# Fitting a nanobody to a lipocalin-like protein

A surface that mixes oily side chains, polar groups and charges poses an awkward chemical problem: a binder must cover the greasy parts without stranding the polar ones away from water. This site, on a lipocalin-like domain-containing protein from Bacteroidota, spreads all three across helices, strands and loops.

Target sequence: MVKVIFSNSKIYKMKTILSLLCFFSAAFTYAQSPVGKWKKISHVSSYEGQTFDSHKALLQSRPCAAKVIWEINEDGTFRQNLEASGCDESYKKIQTKMYSQSVWKLAGNKLFIGGKEGIGQNYTISISGNKLVMTGTDGQGTITYQKS

Starting nanobody: QVQLVESGGGLVQPGGSLRLSCAASGFSSLWYSRLSLGWFRQAPGQGLEAVAAISGRGGSTYYADSVKGRFTISRDNSKNTLYLQMNSLRAEDTAVYYCAASATPRFYPLIGFDYWGQGTLVTVSS

The predicted pose of the binder on its target:
């Protein structure tokens, strides 16, 4: 819809519609790609009026997890990169192996992360500035990432 | 603080049985029941292997082919405890066994296990 609305009328009317379309287009058609390197900030779930941030809970026992880089790659792969995290080697091997076959697919704001067979996790995503918010559709809660 | 602690490892003869337990703390019973839980193992000199998993609310299970029919994963949400019943044990089952948890109630496949215990050693030897 971005550039399809034309005014047949005066220049300033066309500029007004184009300006509104540009602003509207910047808000709606500038859908930022989730591709990039990300740091997890939080993972908040709500159930029966209670909330729990499982990422912050993890950091209390495993602070190095704050330095893990989550990679959404252009080639369709989804990886956890622990190389610079400072986590112990055993944990790095575990986490690297768990995501070694993971892929992602995007359709509009619907993000799938899982195996090539199509079994995995489904999210509705929103990207604003350097922030990626992934809201699970199956009770996974909401994961917030910051651009690395 | 969230913590997972395994117990029940030890020395057992081939063909024997052993039951591992994993006690979780730092989760309310409400939140524990929503976790996906799993058992992983690492044999000496080997990489990590996923052994079994059970979904939040207990609806689905996964078993590695190497353990199907011999091992049973179960959970008791009232005690915040995960179990692995291991029957017909073989020498190749010798490993350190780790309890793990994921904040998602469904696992597909074994994605997102971020909480780990310290491990418990199982040795299967004559």
């Amino acid at each position: 819809m971005v550039k399809v609305i034309f005014s047949n009328s005066k220049i300033y009317k066309m500029k007004t519609i184009l300006s509104l379309l540009c602003f509207f287009s910047a808000a709606f058609t500038y859908a930022q790609s989730p591709v990039g390197k990300w740091k997890k900030i939080s993972h908040v779930s709500s159930y029966e009026g209670q909330t729990f941030d499982s990422h912050k809970a993890l950091l209390q026992s495993r602070p190095c997890a704050a330095k893990v880089i989550w990679e959404i790659n252009e080639d369709g792969t989804f990886r956890q990169n622990l190389e610079a995290s400072g986590c112990d080697e055993s944990y790095k091997k575990i986490q690297t192996k768990m995501y070694s076959q993971s892929v992602w697919k995007l359709a509009g704001n619907k993000l799938f992360i899982g195996g090539k067979e199509g079994i995995g996790q489904n999210y509705t995503i929103s990207i604003s500035g350097n922030k990626l918010v992934m809201t699970g559709t199956d009770g996974q809660g909401t994961i917030t990432y910051q651009k690395s | 603080q969230v913590q997972l602690v395994e117990s029940g490892g030890g020395l057992v003869q081939p063909g024997g049985s052993l039951r591992l337990s994993c006690a979780a703390s730092g989760f309310s019973s409400l939140w524990y029941s929503r976790l996906s839980l799993g058992w992983f193992r690492q044999a000496p000199g080997q990489g990590l292997e996923a052994v079994a998993a059970i979904s939040g609310r207990g609806g689905s299970t996964y078993y590695a082919d190497s353990v199907k029919g011999r091992f049973t994963i179960s959970r008791d949400n009232s005690k915040n405890t995960l179990y692995l019943q291991m029957n017909s044990l073989r020498a190749e089952d010798t490993a350190v066994y780790y309890c793990a948890a994921s904040a998602t109630p469904r696992f597909y496949p074994l994605i997102g296990f971020d909480y780990w215990g310290q491990g418990t050693l199982v040795t299967v030897s004559s």

Every structure here was computed, and each outcome reflects how a prediction model rated the variant's interface, not a measurement. Each trial made one edit to the parent, meaning the best design so far. Residues are numbered sequentially along each chain, not by an antibody scheme.

## Trial 1: A103P

The nanobody's A103, in the CDR3 loop, only grazed target H43 and S54. With proline there, the design scored above the parent, and the edit was kept. The ring settled against both residues, while binder R57 gained a salt bridge to target D138. Proline probably filled a small gap and may also have stiffened the loop.

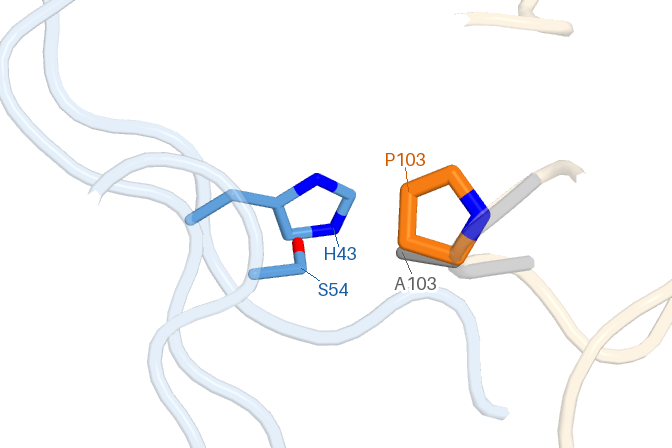
A103P beside target H43 and S54, with the old side chain gray, the new one orange and target residues blue. Each close-up shows one of several predicted models, with close polar atoms joined by dashes; the description keeps to bonds found in a majority of the models.

## Trial 2: L30Y

In CDR1, L30 rested against target Y47. Changing it to tyrosine gave a design that scored below the parent. The Y47 contact survived, but binder R57 lost its salt bridge. A flat, longer side chain may have fitted less comfortably than leucine.

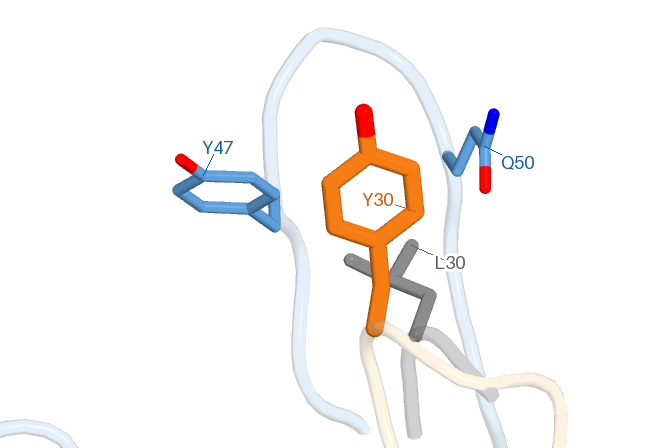
L30Y with target Y47 and Q50.

## Trial 3: R106E

Glutamate replaced CDR3's R106, which formed a salt bridge with target D138 and a backbone hydrogen bond to target Q121. The variant scored below the parent. E106 hardly reached Q121, and binder R57 also let go of D138. Putting one negative charge near another likely disrupted this corner of the interface.

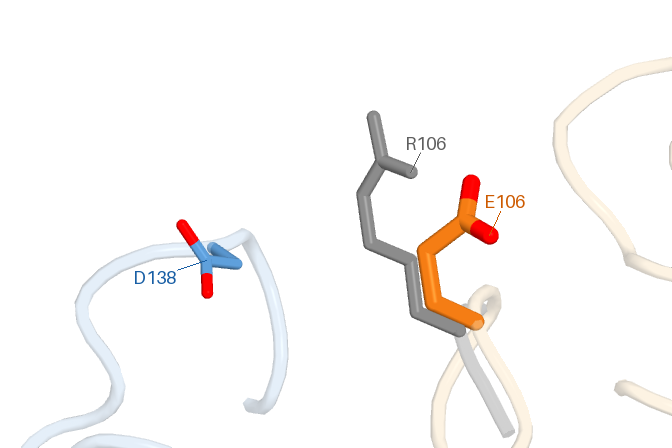
R106E near target D138.

## Trial 4: L30W

The binder leucine lying against target Y47 next became tryptophan. This scored far below the parent. The indole touched target S46 as well as Y47 and CDR3 gained contacts, but the nanobody's first two residues lost target Q60 and S61. Accommodating the bulk may have cost more than the added packing returned.

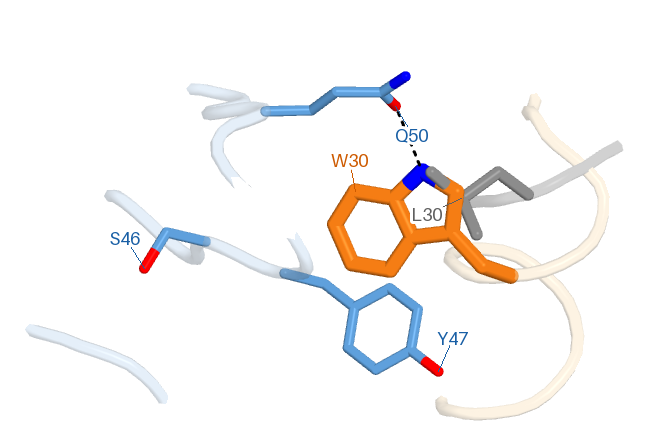
L30W with target S46, Y47 and Q50.

## Trial 5: R34I

CDR1's R34, another neighbor of target Y47, was changed to isoleucine. The result scored about level with the parent and was not kept. Isoleucine still met Y47, suggesting that this contact depended more on hydrocarbon surface than on charge.

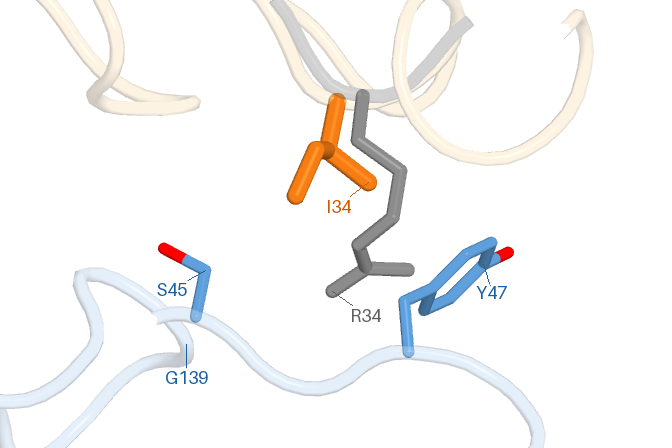
R34I with target S45, Y47 and G139.

## Trial 6: F113L

Leucine took the place of CDR3's F113, whose backbone hydrogen-bonded to target Q95. The design scored below the parent. That bond disappeared, leaving only glancing contact with target Q95, M98 and Y99. The phenyl ring may have held its own backbone in position to make the bond.

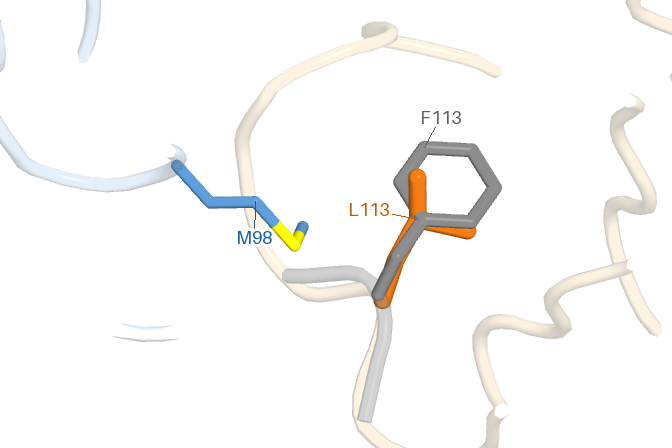
F113L beside target M98.

## Trial 7: L30Q

This edit offered target Y47 a glutamine in place of the binder's L30. It scored far below the parent. Glutamine still touched Y47, so the contacts alone do not explain the drop. Taken with the two aromatic variants, it suggests a preference for a side chain both nonpolar and moderate in size.

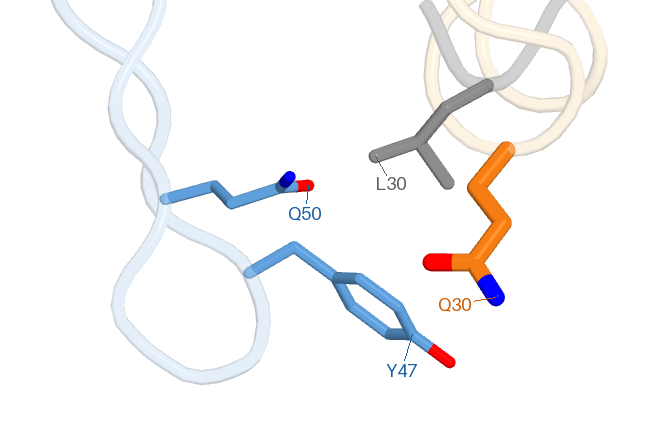
L30Q with target Y47 and Q50.

## Trial 8: T104N

CDR3's T104, which lay against target Q140, became asparagine. The score was essentially unchanged, and threonine stayed. Asparagine preserved the Q140 contact, so either small polar residue seemed to serve.

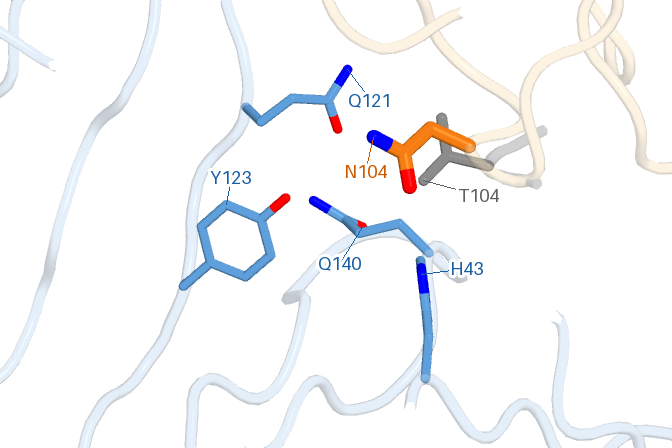
T104N among target H43, Q121, Y123 and Q140.

## Trial 9: F27Q

Glutamine replaced CDR1's F27, an aromatic partner of target F52. The variant scored below the parent. Q27 left F52 and merely brushed target A57 and Q60. Binder L30 picked up a contact with F52, but apparently could not make up for the missing ring and other losses, including binder R57's salt bridge.

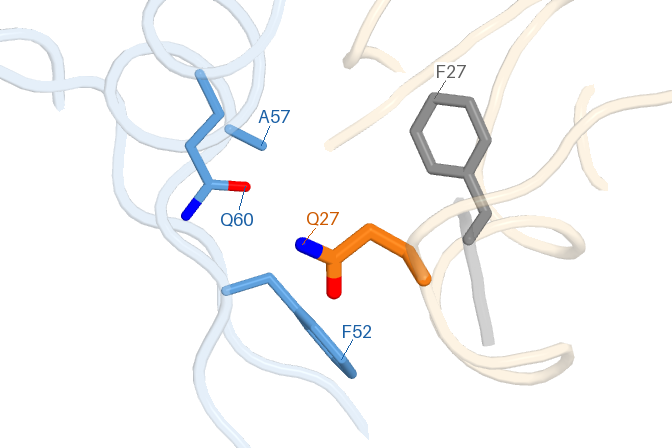
F27Q with target F52, A57 and Q60.

## Trial 10: I111D

In CDR3, I111 nestled against target Y99 and G114. An aspartate there scored below the parent. It made only faint contacts, and binder R106 lost its hydrogen bond to target Q121. A carboxylate is costly to pull out of water and was probably ill suited to this largely nonpolar patch.

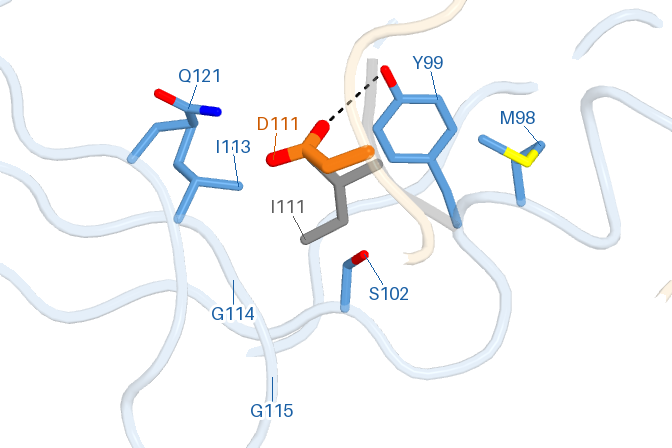
I111D amid target residues including M98, Y99, I113, G114 and Q121.

## Trial 11: G112F

The binder's G112, whose backbone hydrogen-bonded to target Y99, became phenylalanine. This design scored far below the parent. The ring pressed against target Y99, I113 and Q121, but the backbone bonds from binder positions 112 and 106 were gone. The added bulk likely denied the loop its close approach.

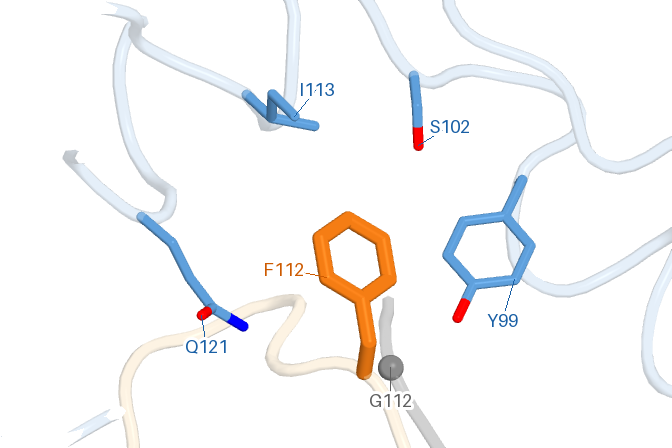
G112F with target Y99, S102, I113 and Q121.

## Trial 12: W31F

CDR1's W31 spread across target S45, S46, Y47, T51 and F52. Trimming it to phenylalanine left the score about where it was, so the parent stood. The smaller ring covered nearly the same patch, trading target S46 for Q50. One aromatic ring appeared to be enough.

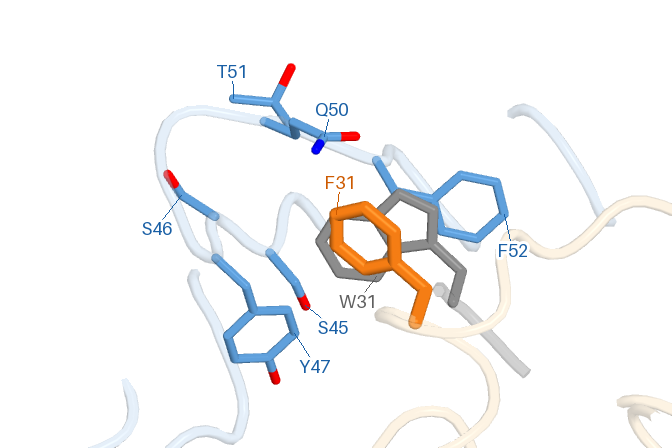
W31F against target S45, S46, Y47, Q50, T51 and F52.

## Trial 13: G112I

Isoleucine was tried at binder G112, the backbone partner of target Y99. The score fell far below the parent's. Side-chain packing on Y99 replaced the hydrogen bond, and the nanobody shifted on the target. As with phenylalanine, there may have been too little room, or the loop may have needed a bend that glycine makes easily.

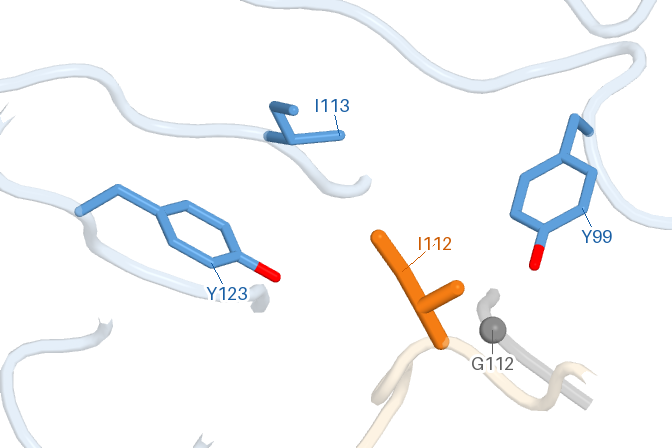
G112I with target Y99, I113 and Y123.

## Trial 14: W31S

Serine replaced binder W31, which covered the target strands around Y47 and F52. The variant scored far below the parent. Of that residue's contacts, only F52 remained. Since phenylalanine had been tolerated, the likely cause was the loss of a broad packing surface.

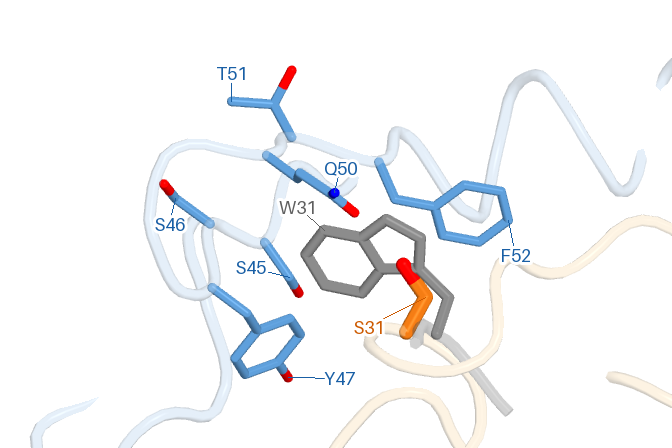
W31S against target S45, S46, Y47, Q50, T51 and F52.

## Trial 15: G58D

In CDR2, G58 had no consistent contact with the target. With aspartate there, the design scored above the parent and took its place. D58 made no stable contact either, although binder W31 gained target S54 and A57, and binder F27 lost target F52. These changes offer no clear explanation, though an indirect effect on loop shape is possible.

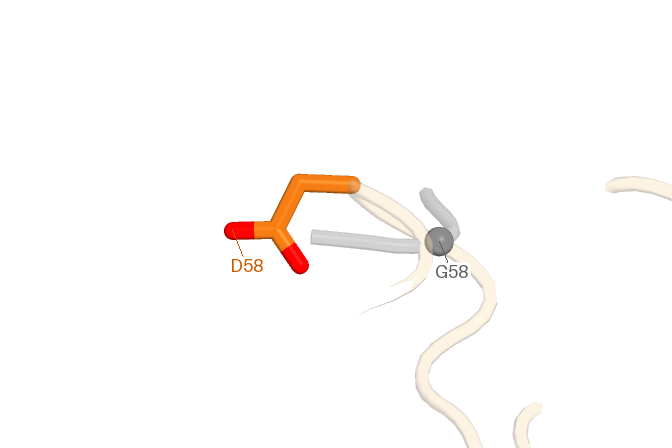
G58D, with no target residue near enough to draw.

## Trial 16: R106Y

Tyrosine replaced binder R106, still salt-bridged to target D138 and backbone-bonded to target Q121. It scored far below the new parent. Tyrosine kept the Q121 bond and leaned on that residue, but the salt bridge vanished and the binding pose moved. Together with the glutamate result, this points to the value of positive charge here.

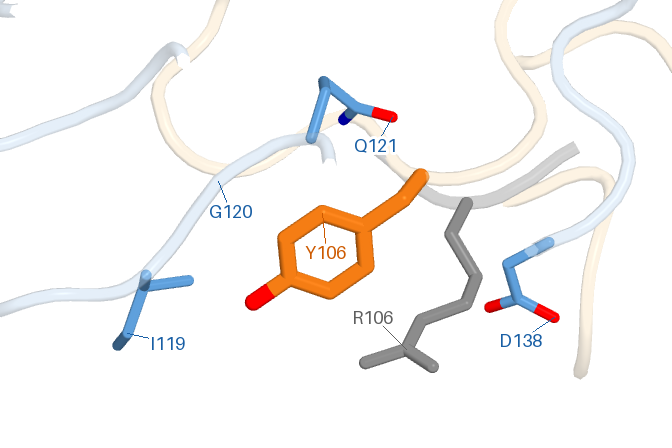
R106Y with target I119, G120, Q121 and D138.

## Trial 17: L110N

CDR3's L110, which touched target M98, became asparagine. The variant scored above the parent and was carried forward. N110 lay against target Q101, S102, G114 and G115 and made a backbone hydrogen bond to S102, while binder F27 regained target F52. A small amide probably suited these polar, glycine-containing loops better than leucine could.

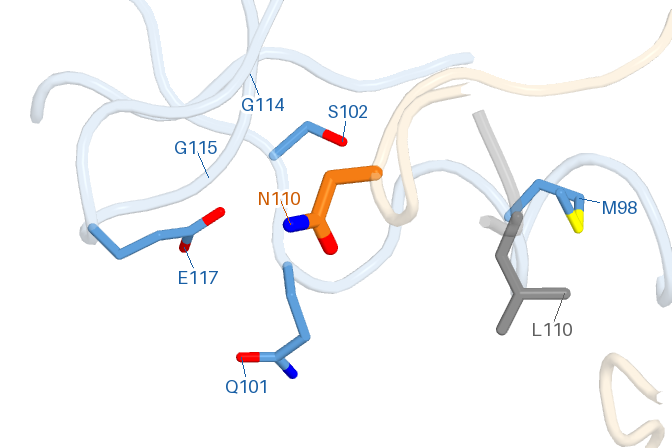
L110N, with the old binder overlaid on the new pose, near target M98, Q101, S102, G114, G115 and E117.

## Trial 18: R57S

Serine replaced CDR2's R57, which held target D138 through a salt bridge and a hydrogen bond to its backbone. The design scored on a par with the parent, and arginine was retained. Serine made no lasting target contact. R57's bonds thus seemed dispensable, perhaps because binder R106 also paired with D138.

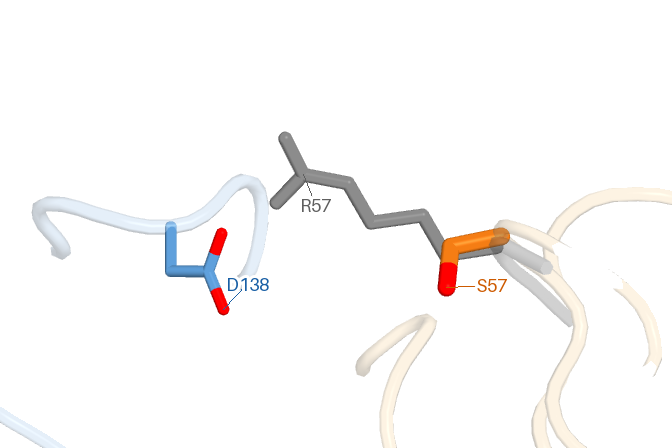
R57S near target D138.

## What this target wants

The best design was A103P+G58D+L110N. It scored far above the starting nanobody, and its interface was predicted with confidence.

Final sequence: QVQLVESGGGLVQPGGSLRLSCAASGFSSLWYSRLSLGWFRQAPGQGLEAVAAISGRDGSTYYADSVKGRFTISRDNSKNTLYLQMNSLRAEDTAVYYCAASPTPRFYPNIGFDYWGQGTLVTVSS

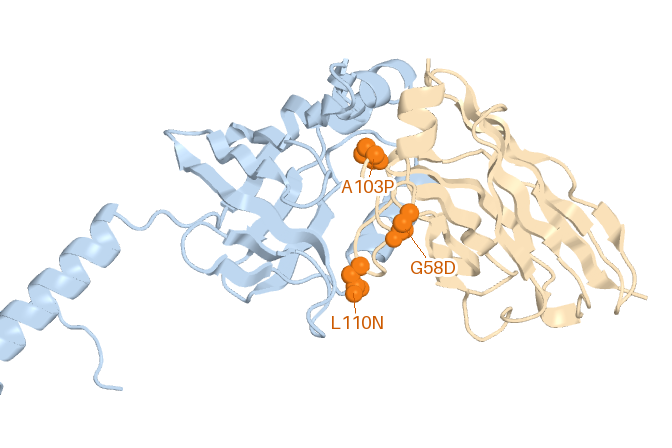
The final complex, with the target pale blue, the binder pale orange and the changed side chains as orange spheres.

In CDR1, the predictions favor nonpolar cover for target Y47 and F52: phenylalanine at binder position 27, leucine at 30 and an aromatic ring at 31. In CDR3, they favor proline at 103 against target H43 and S54, arginine at 106 facing target D138, and asparagine at 110 beside target S102. Next come a hydrophobic residue at 111, then glycine and phenylalanine at 112 and 113, whose backbones bond to target Y99 and Q95. Aspartate at binder position 58 is favored for unclear reasons, while 34, 57 and 104 each tolerated the one alternative tried.

For predicted binding, the things to avoid are bulk at binder positions 30 and 112, polar replacements at 27, 30, 31 and 111, and loss of the positive charge at 106 or the ring at 113. Extra contacts were no guarantee of a better fit, particularly when they came at the expense of backbone hydrogen bonds.